# Nanobody variants against a plasmid stabilization system protein

The target was a plasmid stabilization system protein from Cyanobacteriota: MSYSVEFTLDATAEIEALTPTIQERILRKVRWLLDNFEQVNHQALSANLSGLFKLRVGDYRVIYSFVITEKRIIIHKVGHRSSIYS

The starting nanobody, numbered sequentially like the target, was: EVQLVESGGGLVQPGGSLTLSCAASGSSFLLLNMAWYRQAPGKKRELVAGIDVLGFTKYMDSVKGRFTISRDNAKNSVYLQMNSLRAEDTAVYYCTAIQINTKPGGLYDYWGQGTLVTVSS

Predicted starting complex, target first:
Amino acid sequence: MSYSVEFTLDATAEIEALTPTIQERILRKVRWLLDNFEQVNHQALSANLSGLFKLRVGDYRVIYSFVITEKRIIIHKVGHRSSIYS
Amino acid sequence: EVQLVESGGGLVQPGGSLTLSCAASGSSFLLLNMAWYRQAPGKKRELVAGIDVLGFTKYMDSVKGRFTISRDNAKNSVYLQMNSLRAEDTAVYYCTAIQINTKPGGLYDYWGQGTLVTVSS
């Protein structure tokens, strides 16, 4: 059974503001996350923010969550590592 | 705005092949889920094939194994390779697009003018 991916309005706007080269790298890495979802050691965003995870794409980060019962992955934020946590 | 222009339709014999092309204008092509719909006379519009921004594809059952959707992000284009064509594939084919944040089952926001495919002996 396969998971679906959903992008929030915020994540969509953040990706749209990036160059096409960075957009393609991010989308390719999100595809990788889906293809390897059950094997990945999902990296929590912080100990106090349970349910949120980060995916590294060079200097960029993708913040995501997932709902196992609905087989759904949600992309919440995308940004440069220097600004995404502020 | 996104503008979609289809080409490649025509008359073909049963068992033949056609390639439909769809050129999209706009810098947001990378963030569009793309699809081909078709409508035959007297029938409802139906989803033929889709390809999302991640490259995942889906097909209606009757075209699986015969049709292939693909996208070329460098050319802002989507293609539908149609092989082993049958009379029931006769329809107007529409290129369609929707932004990646749209819920499943939503209407596609952007539609081309359509290109006619006729399969007849």

All structures and binding effects described here were computed, and none was measured.

1. Asn101→Lys, in the nanobody's CDR3 loop, was predicted to bind worse, so the starting design stayed. The asparagine had rested against Leu9 on a target helix. With lysine, no reliable binding arrangement emerged. A longer, charged side chain may have been a poor neighbor for that leucine.

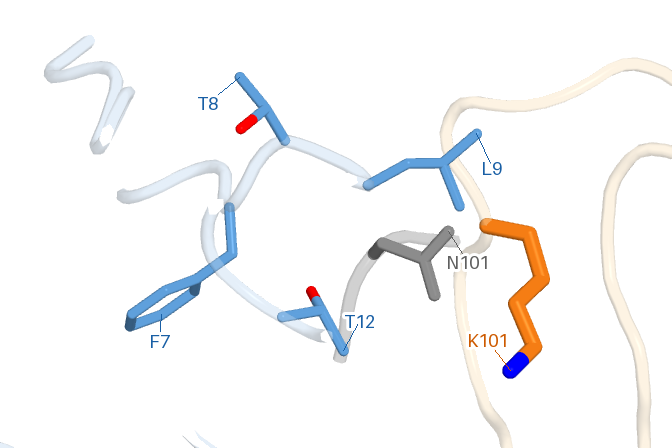
Asn101→Lys, overlaid on the earlier pose near target Leu9 and Thr12, with the old side chain gray, the new one orange and target residues blue. Each close-up shows one of several predicted models, with close polar atoms joined by dashes; a bond that most other predictions lack is treated as absent in the text.

2. Leu54→Glu, in CDR2, made predicted affinity fall sharply and was dropped. The leucine had nestled among target Val5, Leu27, Val30 and Arg31, with a backbone hydrogen bond to Arg31. The variant could not be placed with confidence. Burying a charge among largely nonpolar side chains probably cost too much, even with an arginine nearby.

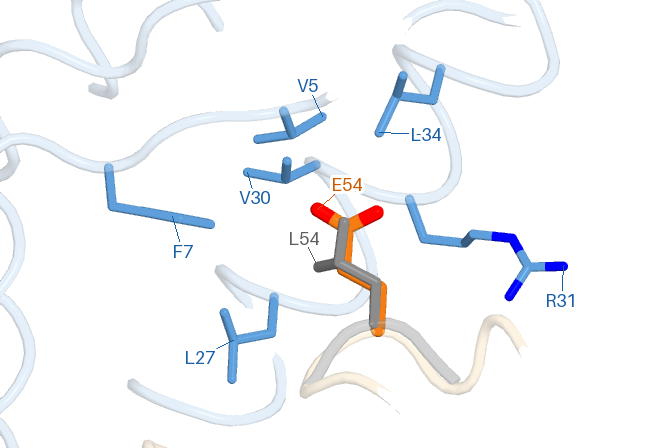
Leu54→Glu, overlaid on the earlier pose among target Val5, Leu27, Val30 and Arg31.

3. Leu54→Trp was disfavored by the calculation, and leucine remained. Tryptophan offered the same target patch a hydrophobic surface, yet the position of the nanobody became uncertain. Its rigid double ring was probably too bulky for a site that accommodated leucine.

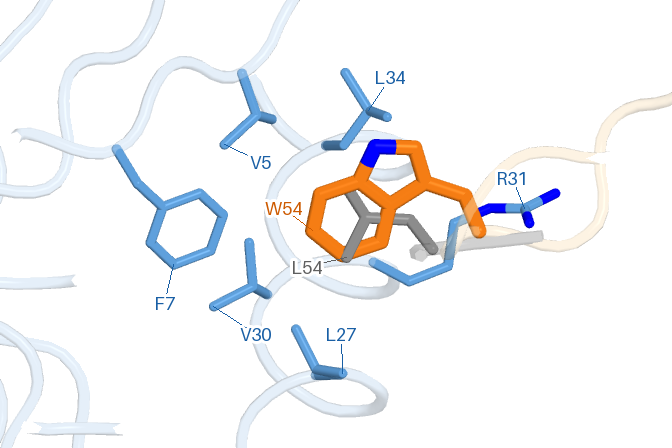
Leu54→Trp, with target Val5, Phe7, Leu27, Val30, Arg31 and Leu34.

4. Leu31→Val, in CDR1, was expected to hurt and was set aside. The leucine had lain against target Ile15 and Glu16, while the variant gave no dependable model of the complex. Valine is shorter and branches closer to the backbone, so it may have fallen short of that surface.

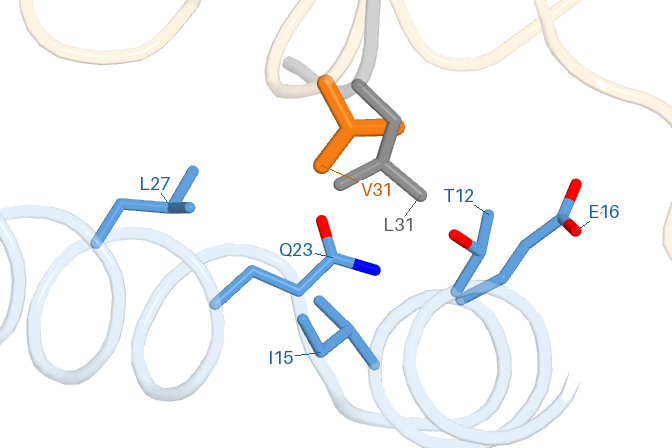
Leu31→Val, overlaid on the earlier pose near target Ile15, Glu16 and Gln23.

5. For Leu31→Met, the predicted effect was negative, leaving the starting design in place. The binding mode was too uncertain to show what replaced leucine's contacts with target Ile15 and Glu16. Methionine is nonpolar and long enough, which suggested that leucine's branched shape mattered too.

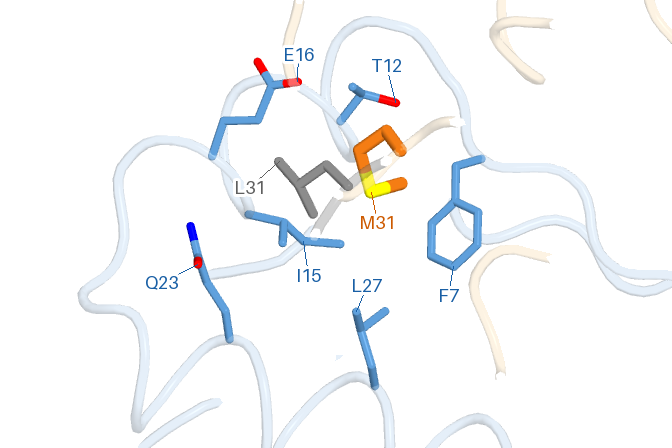
Leu31→Met, with target Thr12, Ile15, Glu16 and Gln23.

6. Phe56→Val, in CDR2, was predicted to bind better and gave the best design so far. The phenylalanine had touched target Arg31 and Leu34, whereas valine kept only Arg31. Nanobody Leu30 also lost its contact with target Gln23. A compact side chain may have sat more easily beside the arginine, but the contacts alone did not explain the gain.

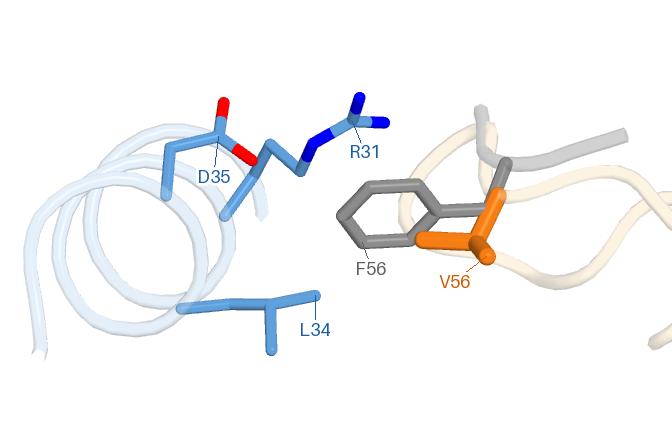
Phe56→Val, beside target Arg31, Leu34 and Asp35.

7. Ile100→Phe, in CDR3, was strongly disfavored by the calculation and was not kept. The isoleucine had fitted against target Phe7 and Thr12. Phenylalanine met target Val5, Phe7, Val30 and Leu34, with the nanobody now sitting differently on the target. The ring may have been too large for the original site, and its new contacts apparently did not make up for the rearrangement.

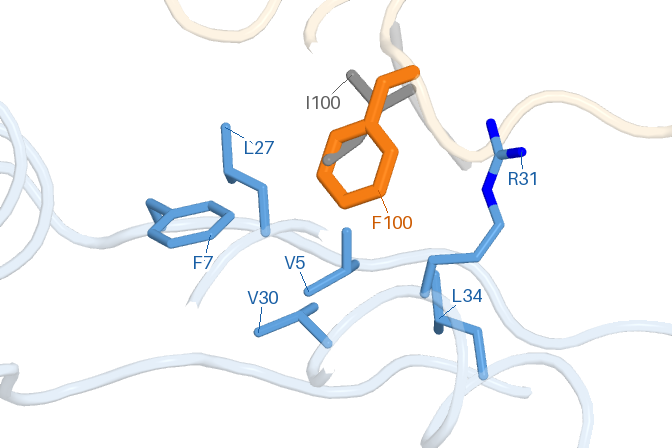
Ile100→Phe, with the old binder overlaid on the new pose near target Val5, Phe7, Val30 and Leu34.

8. Gly55→Gln, in CDR2, left predicted affinity essentially unchanged, and the best design so far kept its glycine. Both residues only grazed target Arg31, so the added polar side chain seemed to find no useful partner.

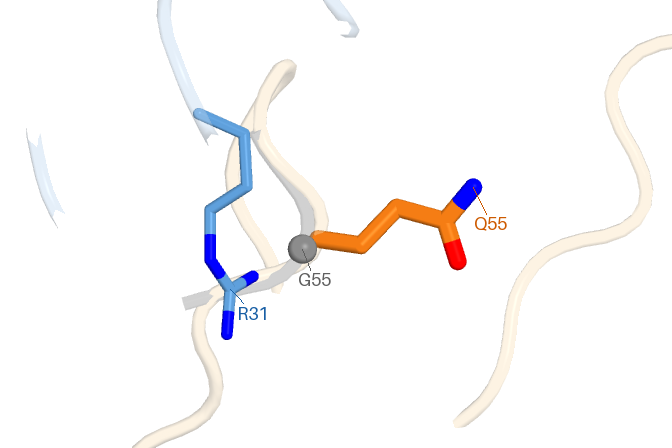
Gly55→Gln, next to target Arg31.

9. With Gly55→Ala, predicted affinity fell, and the mutation was discarded. Where glycine had merely brushed target Arg31, alanine formed a backbone hydrogen bond to it, and nanobody Ser28 gained a hydrogen bond to target Gln23. These contacts did not account for the decline. Nor did simple crowding, since the larger glutamine had been tolerated.

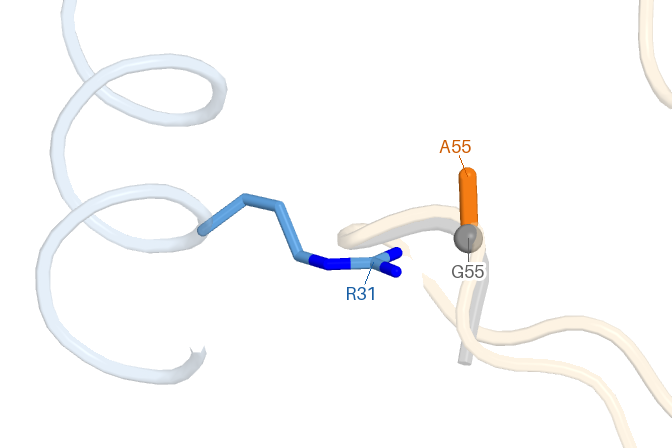
Gly55→Ala, next to target Arg31.

10. Leu54→Asp had a large negative predicted effect, so leucine stayed. No trustworthy arrangement replaced its packing against target Val5, Leu27, Val30 and Arg31. Both acidic residues had now cost more than tryptophan, suggesting that this patch tolerated negative charge even less than extra bulk.

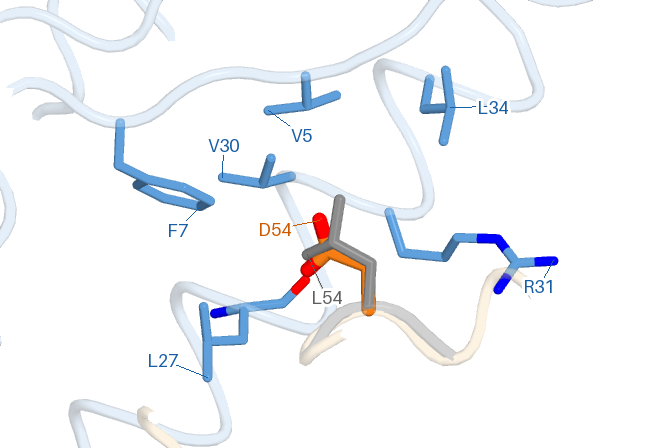
Leu54→Asp, overlaid on the earlier pose among target Val5, Leu27, Val30 and Arg31.

11. With Gln99→Lys, in CDR3, predicted affinity rose, and Lys99 joined Val56 in the best design so far. The glutamine had hardly reached target Glu16, but lysine formed a salt bridge with it. Placing a positive charge on a long, flexible side chain near that carboxylate was the likely source of the gain.

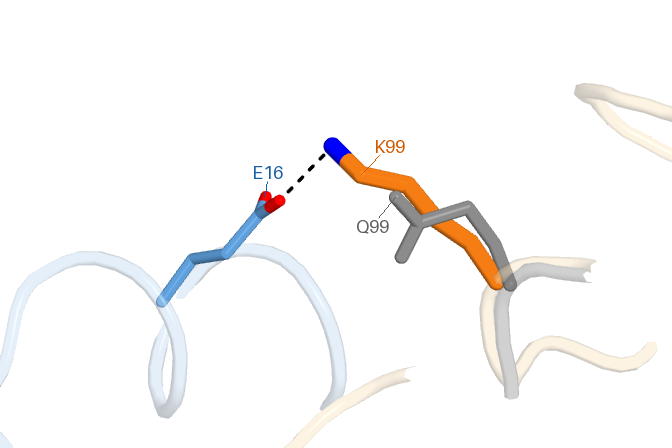
Gln99→Lys, beside target Glu16.

12. Asn101→Trp was predicted to bind worse and was not carried forward. Tryptophan retained the asparagine's contact with target Leu9 and added Thr12, but the salt bridge from nanobody Lys99 to target Glu16 disappeared. The extra packing may have come at the expense of a more valuable interaction. Together with the lysine in step 1, this suggested that large side chains were a poor fit here.

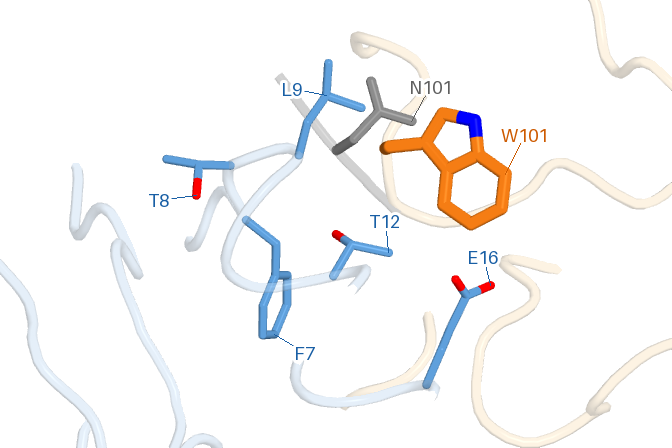
Asn101→Trp, with target Leu9, Thr12 and Glu16.

13. Leu30→Glu, in CDR1, was expected to hurt greatly and was rejected. The leucine had leaned on target Pro20 and Glu24, and with glutamate the modelled complex was no longer well defined. The mutation probably gave up nonpolar packing on the proline while bringing a negative charge close to Glu24.

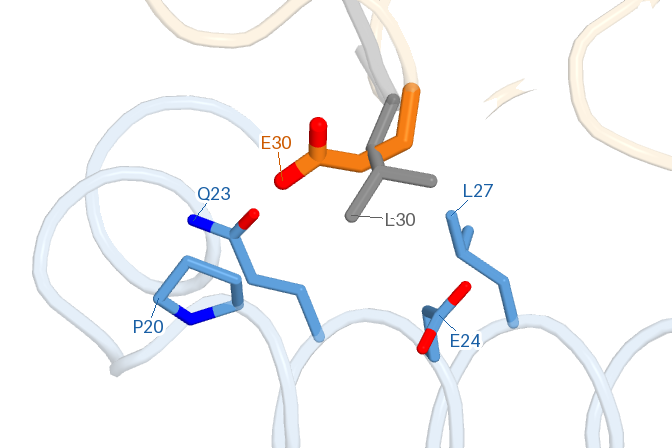
Leu30→Glu, overlaid on the earlier pose near target Pro20, Gln23, Glu24 and Leu27.

14. Ile98→Gly, in CDR3, was favored by the calculation and entered the best design so far. Neither residue made a lasting contact with the target. Elsewhere, nanobody Leu31 gained packing against target Gln23, while nanobody Asn101 lost its contact with target Leu9. The benefit was presumably indirect, perhaps because glycine's flexible backbone let the loops settle differently.

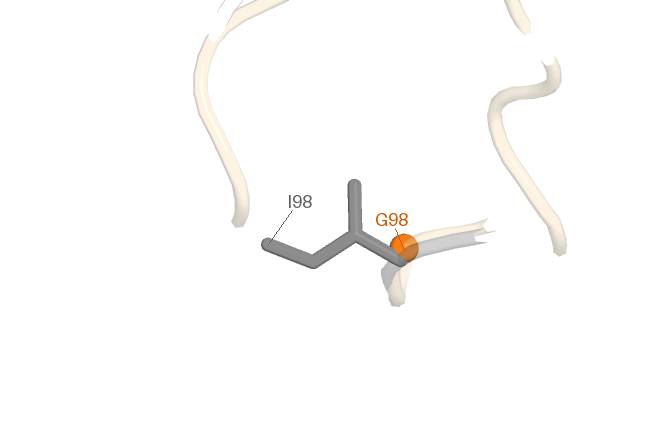
Ile98→Gly, with no target residue near enough to be drawn.

15. For Leu31→Ser, the predicted effect was negative, and leucine was retained. It had been in contact with target Ile15, Glu16 and Gln23, whereas serine lost Ile15 and only skimmed the others. Nanobody Lys99 picked up a contact with target Thr12, but this apparently could not replace the packing that the small, polar serine gave up.

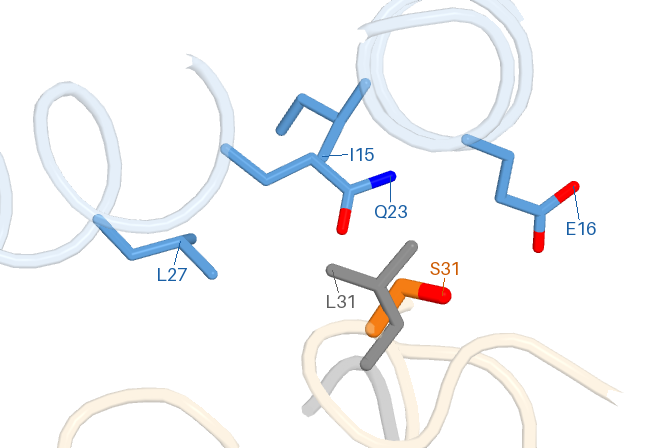
Leu31→Ser, with target Ile15, Glu16, Gln23 and Leu27.

16. Leu31→His was predicted to bind far worse, leaving the best design so far unchanged. Histidine kept the contact with target Glu16 but lost Ile15 and Gln23, while nanobody Val53 gained one with target Phe7. A flat, polar ring seemed a poor substitute here. Valine, methionine and serine had also fallen short, so the site appeared to prefer leucine's combination of reach, shape and hydrophobicity.

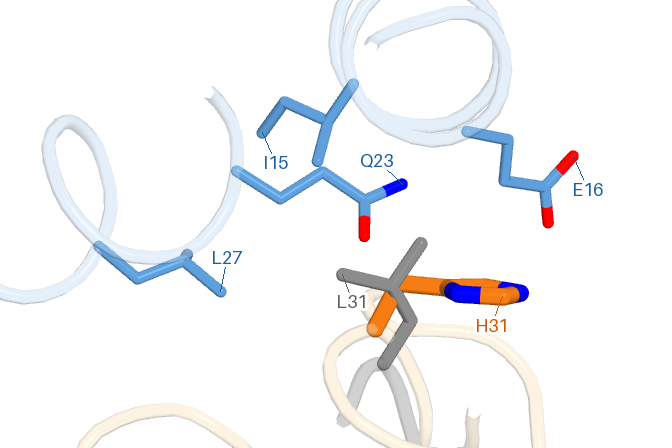
Leu31→His, with target Ile15, Glu16, Gln23 and Leu27.

The best design overall came from step 14 and carried Phe56→Val, Ile98→Gly and Gln99→Lys. It was predicted to bind far better than the starting nanobody, and its interface was modelled with confidence.

Its sequence was: EVQLVESGGGLVQPGGSLTLSCAASGSSFLLLNMAWYRQAPGKKRELVAGIDVLGVTKYMDSVKGRFTISRDNAKNSVYLQMNSLRAEDTAVYYCTAGKINTKPGGLYDYWGQGTLVTVSS

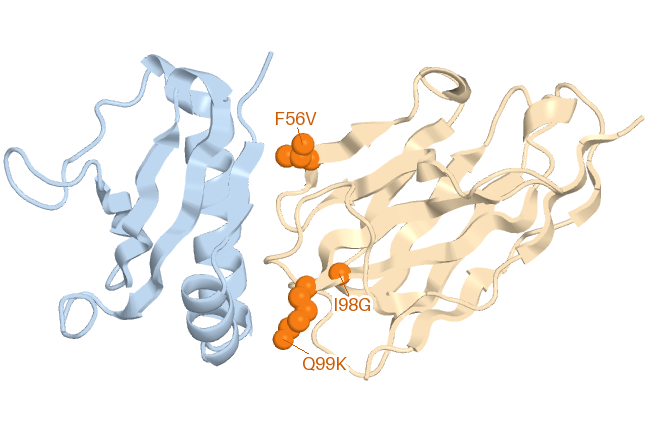
The whole final complex, with the target pale blue, the nanobody pale orange and the side chains that differ from the start as orange spheres.

Against this largely helical site, the predictions favored medium-sized aliphatic side chains on all three binding loops. Nanobody Leu54 sat among target Val5, Leu27, Val30 and Arg31, and hydrogen-bonded to Arg31 through its backbone. Nanobody Leu31 covered target Ile15, Glu16 and Gln23, and nanobody Leu30 ended up against target Gln23, Glu24 and Leu27. Nanobody Ile100 met target Phe7 and Thr12. Every replacement tried at these positions lowered predicted affinity. Nanobody Val53 also touched target Leu27, but was never varied.

Around that core, the calculations preferred a compact valine at nanobody position 56 beside target Arg31, and a positively charged lysine at 99 to pair with target Glu16. They also favored glycine at 98, away from direct contact, and the modestly sized asparagine at 101, which finally rested on target Thr12. At 55, neither substitute improved on glycine.

The predictions argued against acidic residues at nanobody positions 30 and 54, against aromatic bulk at 54, 100 and 101, and against lysine at 101. At 31, they disfavored shorter, more flexible or more polar substitutes. Added contacts did not by themselves raise predicted affinity, particularly when they came with a different binding arrangement or the loss of the salt bridge.